Designing a nanobody against a RelE/ParE family toxin

The chemical problem at this site is that oily and charged groups lie side by side. Our target, a type II toxin-antitoxin system RelE/ParE family toxin from Thalassobaculum sp., presents strands bearing leucine, valine and phenylalanine, bordered by acidic and basic side chains. A binder must cover the nonpolar surface without leaving buried charges unpartnered. Every structure and binding effect here is a computational prediction, not a measurement.

Here is the target: MNGRAYKVVENTEVLSDYVAIAGHITRWTGDLALADRTVDAIRDFIKSLGTLPHREVPRDDLHPALRLIPFGKRTVIAYEIDEDGGVVTVLRVFYGGQDYEAVVR

And here is the starting nanobody: EVQLVESGGGVVQPGGSLRLSCVASRISSGLIILAWYRQTPGNQRDWLATILSETTISYADSVKGRFTVSRDNAKNTVYLQMNSLRPEDTALYYCRDPLRGYWGQGTLVTVSS

Structure prediction before any mutation:
Amino acid sequence: MNGRAYKVVENTEVLSDYVAIAGHITRWTGDLALADRTVDAIRDFIKSLGTLPHREVPRDDLHPALRLIPFGKRTVIAYEIDEDGGVVTVLRVFYGGQDYEAVVR
Amino acid sequence: EVQLVESGGGVVQPGGSLRLSCVASRISSGLIILAWYRQTPGNQRDWLATILSETTISYADSVKGRFTVSRDNAKNTVYLQMNSLRPEDTALYYCRDPLRGYWGQGTLVTVSS
Repeated sequence: MNGRAYKVVENTEVLSDYVAIAGHITRWTGDLALADRTVDAIRDFIKSLGTLPHREVPRDDLHPALRLIPFGKRTVIAYEIDEDGGVVTVLRVFYGGQDYEAVVR
Repeated sequence: EVQLVESGGGVVQPGGSLRLSCVASRISSGLIILAWYRQTPGNQRDWLATILSETTISYADSVKGRFTVSRDNAKNTVYLQMNSLRPEDTALYYCRDPLRGYWGQGTLVTVSS
């Protein structure tokens, strides 16, 4: 069962997640360009889920068909796979999975 | 590291209600994802509910319609409103950060006549 292509869609809440991520990075670093590049990289990675959606730890125990996949050190993408419909739906994008304040003294 | 503290447990009669709280500390971006579990003696912890966002919430069939999860981001708190309680709901109730794998200490709920 190689290489099935899935349509990737994002829930409306994901737009708010991108805005929050960009705002967090801008407030923490003062760097708007870094914030933009970070969100763009996440969006590019999300597009790749259309071809490689099964590389993660399943978390059906938390939500039906839930998948969680890390991206880089600070991002986790929550999505679900509709196998019959061939659709990957991105539910949320979480950023700051490690608490910066806890890591920095 | 995130610390999770549950509260609001107690003794209640069948048909009663309780609201549990889970307060998270040591997180700069607020609560991200949180799940509720319960455990009876001699059994594994049973999943009850997950909150991914205010609009994306899942419930186990055994509690759907009776339990409601909500959150207050300003207080870094997630609530479990438990209505129409039954003796079988007697358990130690836990909140969990499933991304980081942390558990709270638990709060005891006893439903007895």

Numbering runs sequentially along each chain, without an antibody scheme, and all substitutions are in the binder. At the outset, its CDR1 residues I32 and I33 rest on target F94, while L99 in CDR3 covers target V76 and F94. In CDR2, S53 and T55 hydrogen-bond to target E13. Binder W47, T50 and P98 gather around the target's loop residue L62.

Trial 1. Our annotation for S58K, in CDR2: probably a better binder. The serine hydrogen-bonds to target H63 and lies against it; the lysine instead forms a salt bridge with target E80 and packs along L91. Its long hydrocarbon stem and charged tip plausibly suit this mixed surface. The pose also shifts, bringing binder Y37, W47 and L52 new contacts while T50 stops packing against target L62. This becomes the current lead.

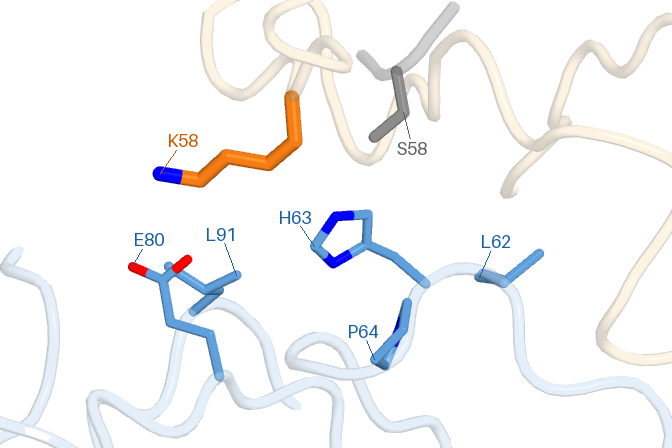
S58K near target H63, E80 and L91, with the old side chain gray, the new one orange and target residues blue. These views use one predicted model apiece and draw its polar contacts as dashes; the text follows the consensus of the predictions, so the two can differ.

Trial 2. Next we flag T50G, in CDR2, as probably far looser than the current lead. The threonine leans on target L66, whereas the glycine variant cannot be placed with confidence. Removing the side chain may leave a gap and make the backbone too flexible.

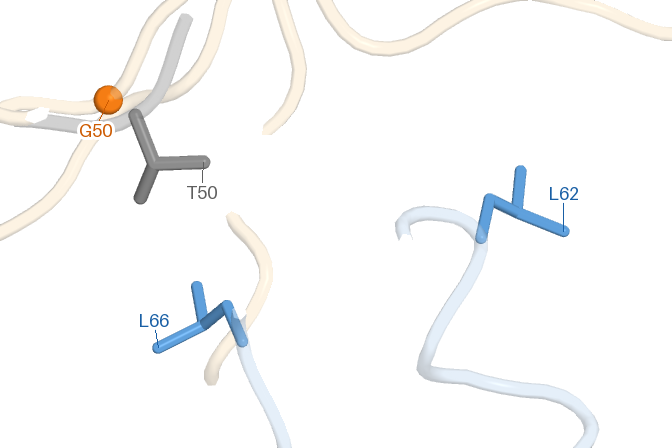
T50G with target L62 and L66.

Trial 3. We look at L52D, also in CDR2, and the predicted call is greatly reduced binding. The leucine sits against target L91 and F94, and its backbone hydrogen-bonds to R92. No reliable pose emerges with aspartate, presumably because a short, charged group cannot replace that nonpolar cover.

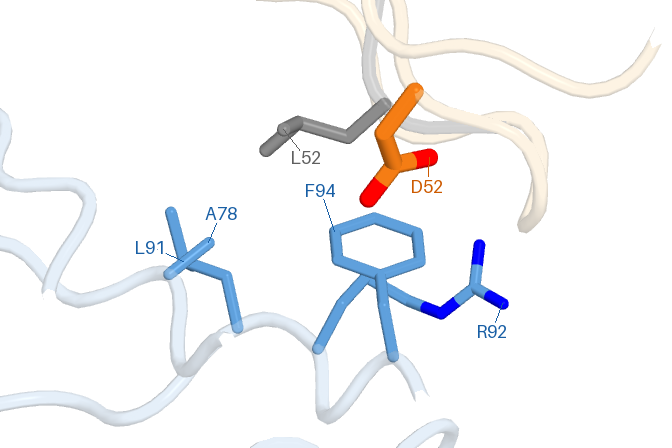
L52D laid onto the earlier design's pose, with target A78, L91, R92 and F94.

Trial 4. With G101N in CDR3, the binder is likely on par with the current lead. Glycine and asparagine both only graze target V103, so the added amide seems to find little to do. We keep the glycine.

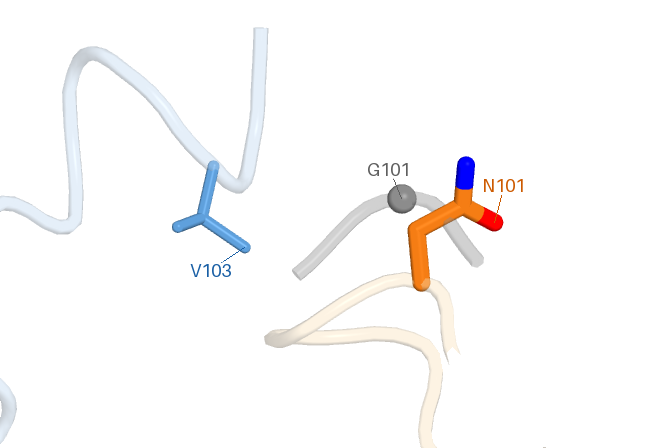
G101N beside target V103.

Trial 5. We annotate S53I, in CDR2, as probably a much worse binder. Serine donates a hydrogen bond to target E13, and with isoleucine the docking becomes uncertain. A bulky hydrocarbon has no way to satisfy that carboxylate and may crowd it.

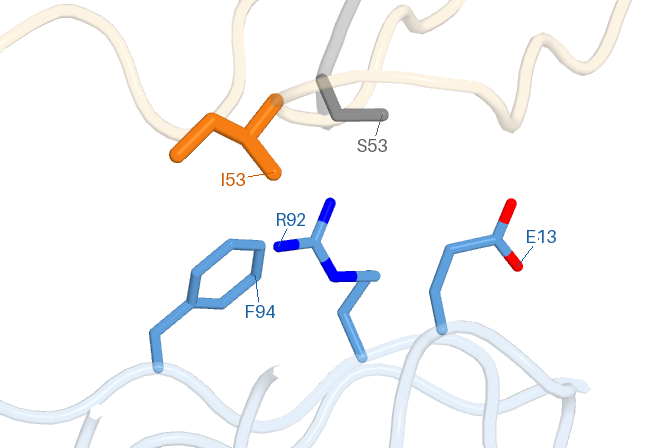
S53I with target E13, R92 and F94.

Trial 6. Moving to CDR1, we flag I32Q as probably tighter than the current lead. Both side chains lie against target F94. Elsewhere, binder L99 gains contact with that ring and L52 loses contact with target L91. Glutamine may offer packing along with a tip more comfortable in water, though the contacts do not settle the reason. Q32 joins K58 in the current lead.

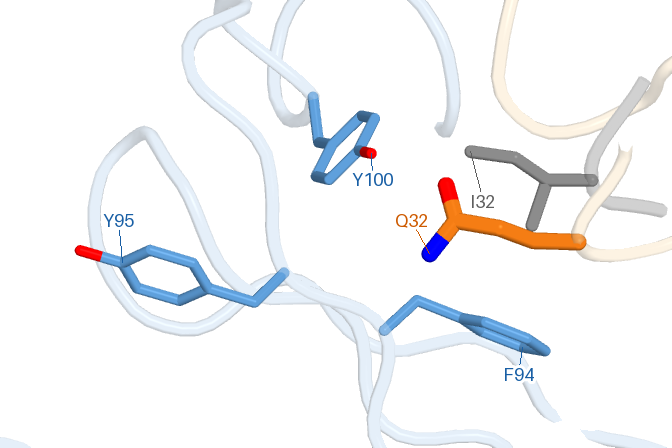
I32Q with target F94, Y95 and Y100.

Trial 7. For S53N, the prediction is reduced binding. Asparagine presses against target E13 and R92 but loses serine's hydrogen bond to E13, and binder L52 returning to target L91 does not compensate. Polarity alone seems insufficient; the donor probably needs the right reach as well.

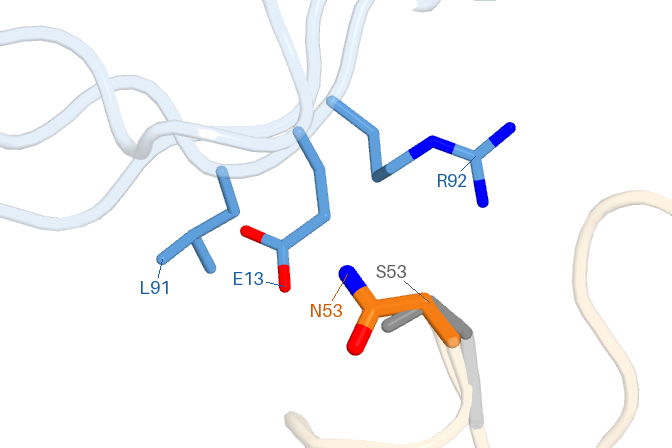
S53N with target E13, L91 and R92.

Trial 8. L99V, in CDR3, likely makes a poorer binder than the current lead. Valine still touches target V76 and F94, but the pose moves. Binder W47 loses its hold on target L62, and binder Y37 switches its hydrogen bond from the backbone of target D61 to that of D60. The shorter side chain may reach its partners only by unsettling the fit elsewhere.

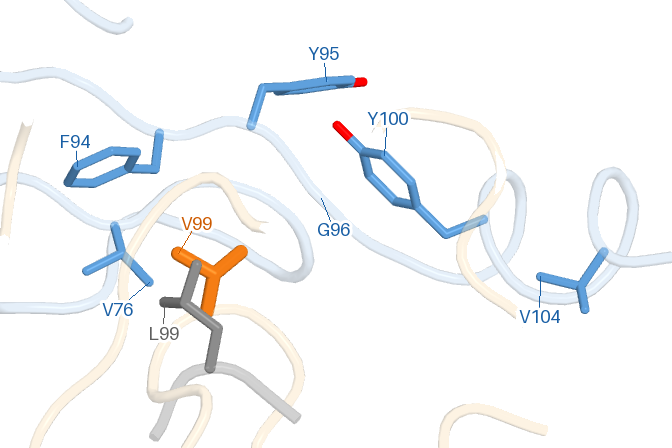
L99V with target V76, F94, Y100 and V104.

Trial 9. Our note on L99N reads: probably a worse binder. Of leucine's partners, asparagine keeps target V76 but loses F94. Binder W47 also drops its hydrogen bond to the target L62 backbone, although L52 regains target L91. Together with valine, this suggests that the position needs both length and nonpolar character.

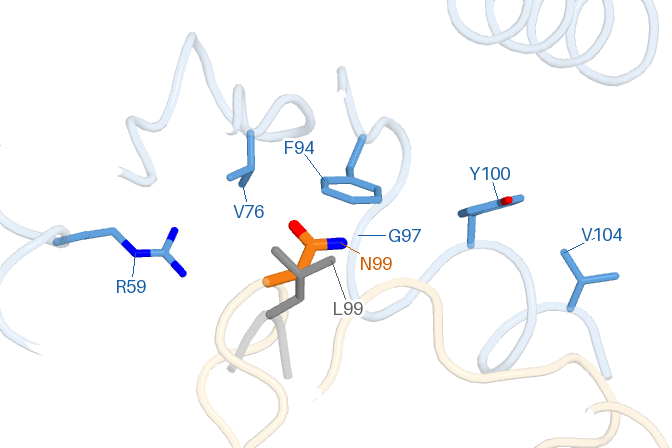
L99N with target V76, F94, Y100 and V104.

Trial 10. We flag S53D as probably far looser than the current lead. In place of serine's hydrogen bond to target E13, we get no trustworthy pose. Aspartate would set one negative charge beside another and, like isoleucine, lacks a side-chain donor.

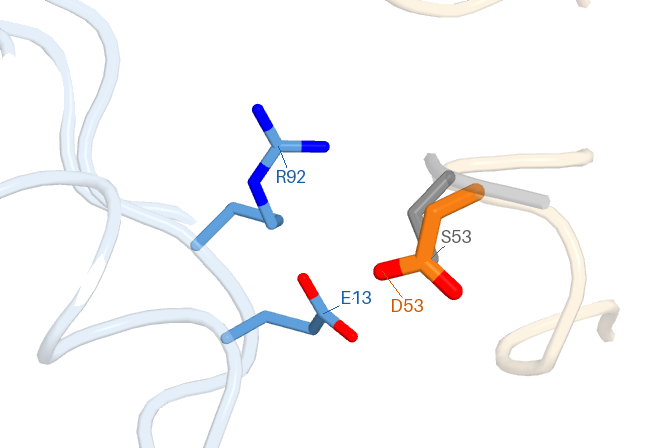
S53D with target E13 and R92.

Trial 11. Now we look at I33L+T56I, in CDR1 and CDR2, and the predicted call is greatly enhanced binding. Position 33 stays against target F94, while position 56 trades a hydrogen bond to target E13 for packing on L91. Binder L52 also gains contact with target L66 and L91. Better nonpolar coverage is a reasonable explanation, but we cannot divide the credit between the substitutions. Both enter the current lead.

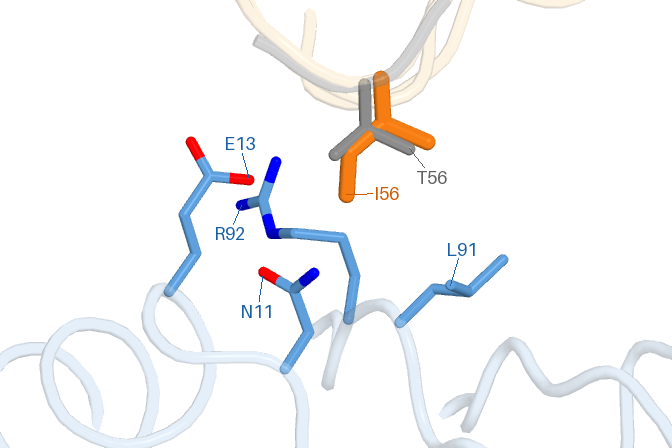
T56I with target N11, E13, L91 and R92.

Trial 12. With T50S, the binder is likely far poorer than the current lead. Both residues hydrogen-bond to the backbone of target L62, so the contacts leave this unexplained. Serine and glycine each lack threonine's methyl group, which may fill space or steady CDR2.

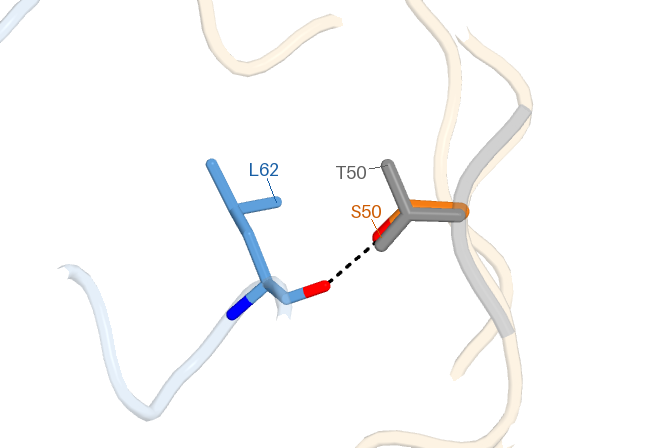
T50S beside target L62.

Trial 13. We annotate I56R as probably a much worse binder. Arginine packs against target L91 just as isoleucine does, but the salt bridge from binder K58 to target E80 disappears. A second positive charge so near the lysine may disturb that pairing.

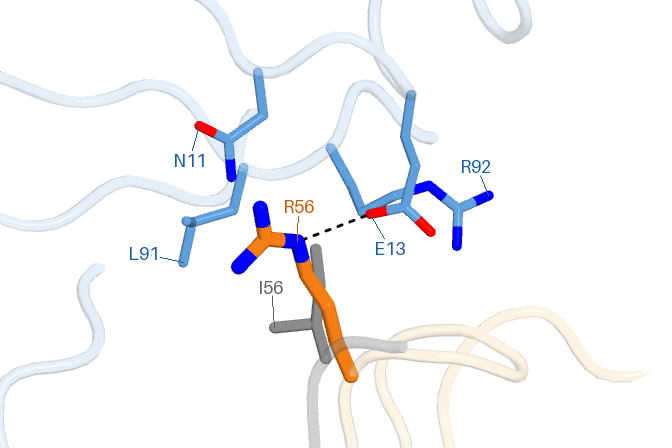
I56R with target N11, E13, L91 and R92.

Trial 14. Spanning CDR2 and CDR3, Y59H+P98L is flagged as probably far looser than the current lead. Binder position 59 merely brushes target H63 either way. Proline's packing against target L62 gives way to glancing leucine contacts with L62, L68 and V103. Binder W47 and T50 both lose their hydrogen bonds to the L62 backbone, and L52 leaves target L66. The grip on this loop appears to slacken, though either substitution could be responsible.

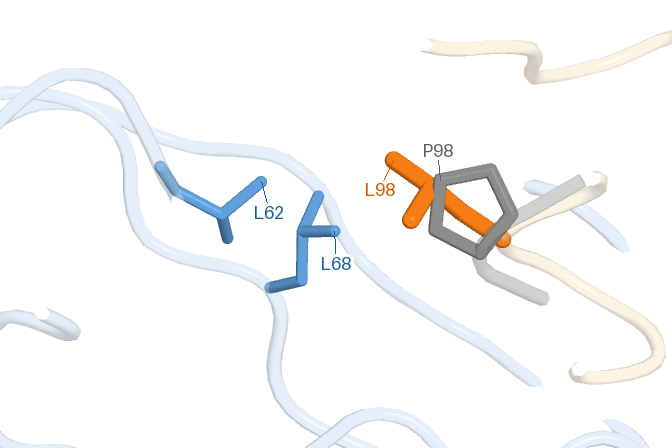
P98L with target L62 and L68.

Trial 15. Turning to L52G, we get a prediction of sharply reduced binding. Leucine now spans target L66 and L91 while its backbone bonds to R92; with glycine, no convincing complex forms. Since glycine brings no charge, the loss it shares with aspartate points to the missing hydrophobic side chain.

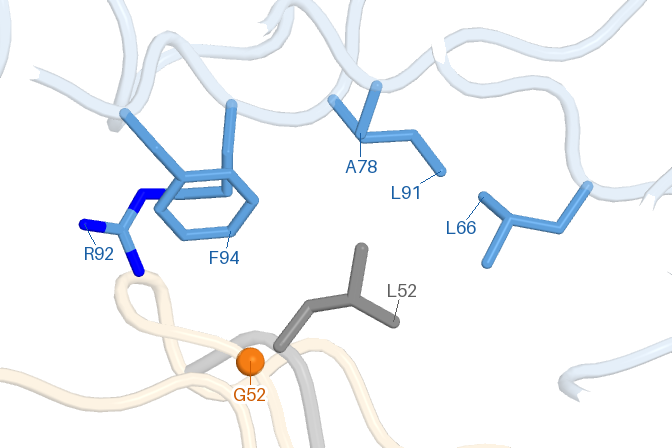
L52G laid onto the earlier design's pose, with target L66, L91, R92 and F94.

Trial 16. L99R likely gives a far poorer binder than the current lead. Leucine contacts target V76, F94 and Y100, and arginine keeps all but F94. Binder L52 and I56 also come away from target L91. Length alone apparently does not serve here when it brings a charge into a nonpolar patch.

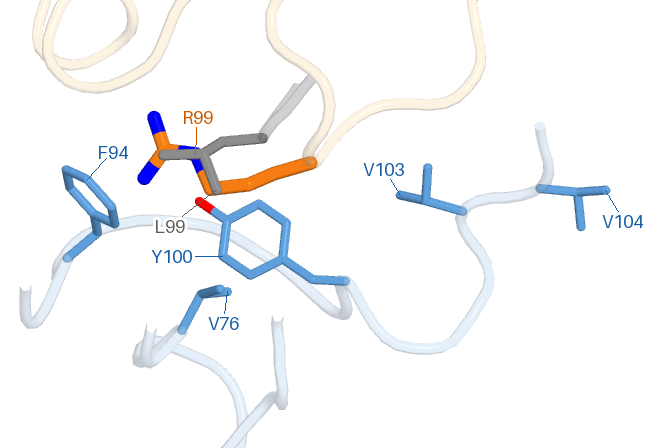
L99R with target V76, F94 and Y100.

Trial 17. The annotation for L33V, in CDR1, is probably a much worse binder. Either residue touches target F94, and binder I56 even adds contact with target R92. Valine may fill the space less completely, but the contacts do not account for so large a change.

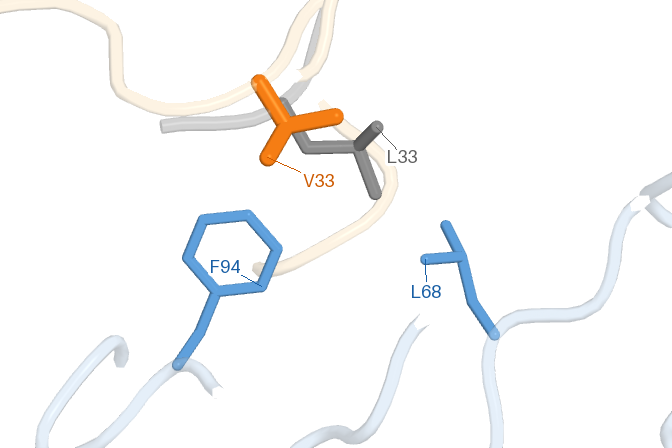
L33V with target L68 and F94.

Trial 18. In CDR3, we flag R96H+G101K as probably far looser than the current lead. Binder R96 forms a salt bridge with target D61 despite lying near the like charge of target R59, and binder G101 skims target V103. Neither replacement keeps a steady contact. Losing the bridge is a plausible cause, but the tolerance of asparagine at 101 does not clear lysine.

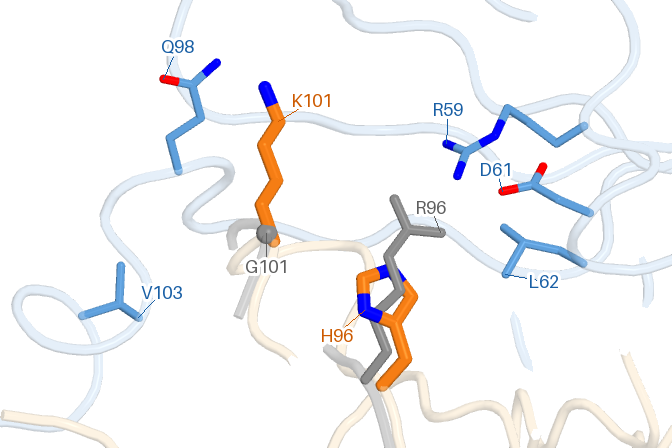
R96H+G101K with target R59, D61 and V103.

The best design overall comes from trial 11. It carries I32Q+I33L+T56I+S58K, has a confidently modelled interface, and is predicted to bind far better than the start.

Its sequence is: EVQLVESGGGVVQPGGSLRLSCVASRISSGLQLLAWYRQTPGNQRDWLATILSETIIKYADSVKGRFTVSRDNAKNTVYLQMNSLRPEDTALYYCRDPLRGYWGQGTLVTVSS

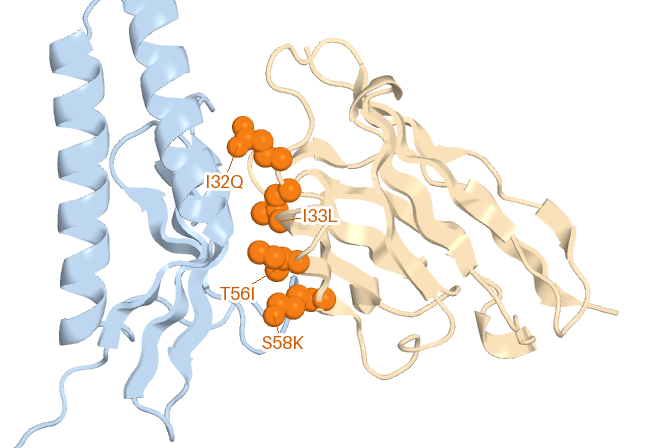
The final complex, with the target pale blue, the binder pale orange and side chains that differ from the start as orange spheres.

So what does this target want? The predictions favor well-fitted nonpolar side chains over its strands: binder L33 on target F94, L52 across L66 and L91, I56 on L91, and L99 against V76, F94 and Y100. Binder Q32 also covers target F94 and, in the final model, hydrogen-bonds to the backbone of Y95.

Around that core, they favor precisely placed polar groups. The hydroxyls of binder S53 and T55 meet target E13, while binder K58 and R96 pair with target E80 and D61, respectively. The target loop is held through backbone hydrogen bonds from binder Y37, W47 and T50, with P98 resting on target L62.

The predictions argue against shrinking binder positions 33, 50, 52 or 99, placing charge at 52, 56 or 99, and exchanging S53 for a larger or acidic residue. Even the loss of a single methylene or methyl can carry a large predicted cost while the same partners stay in touch.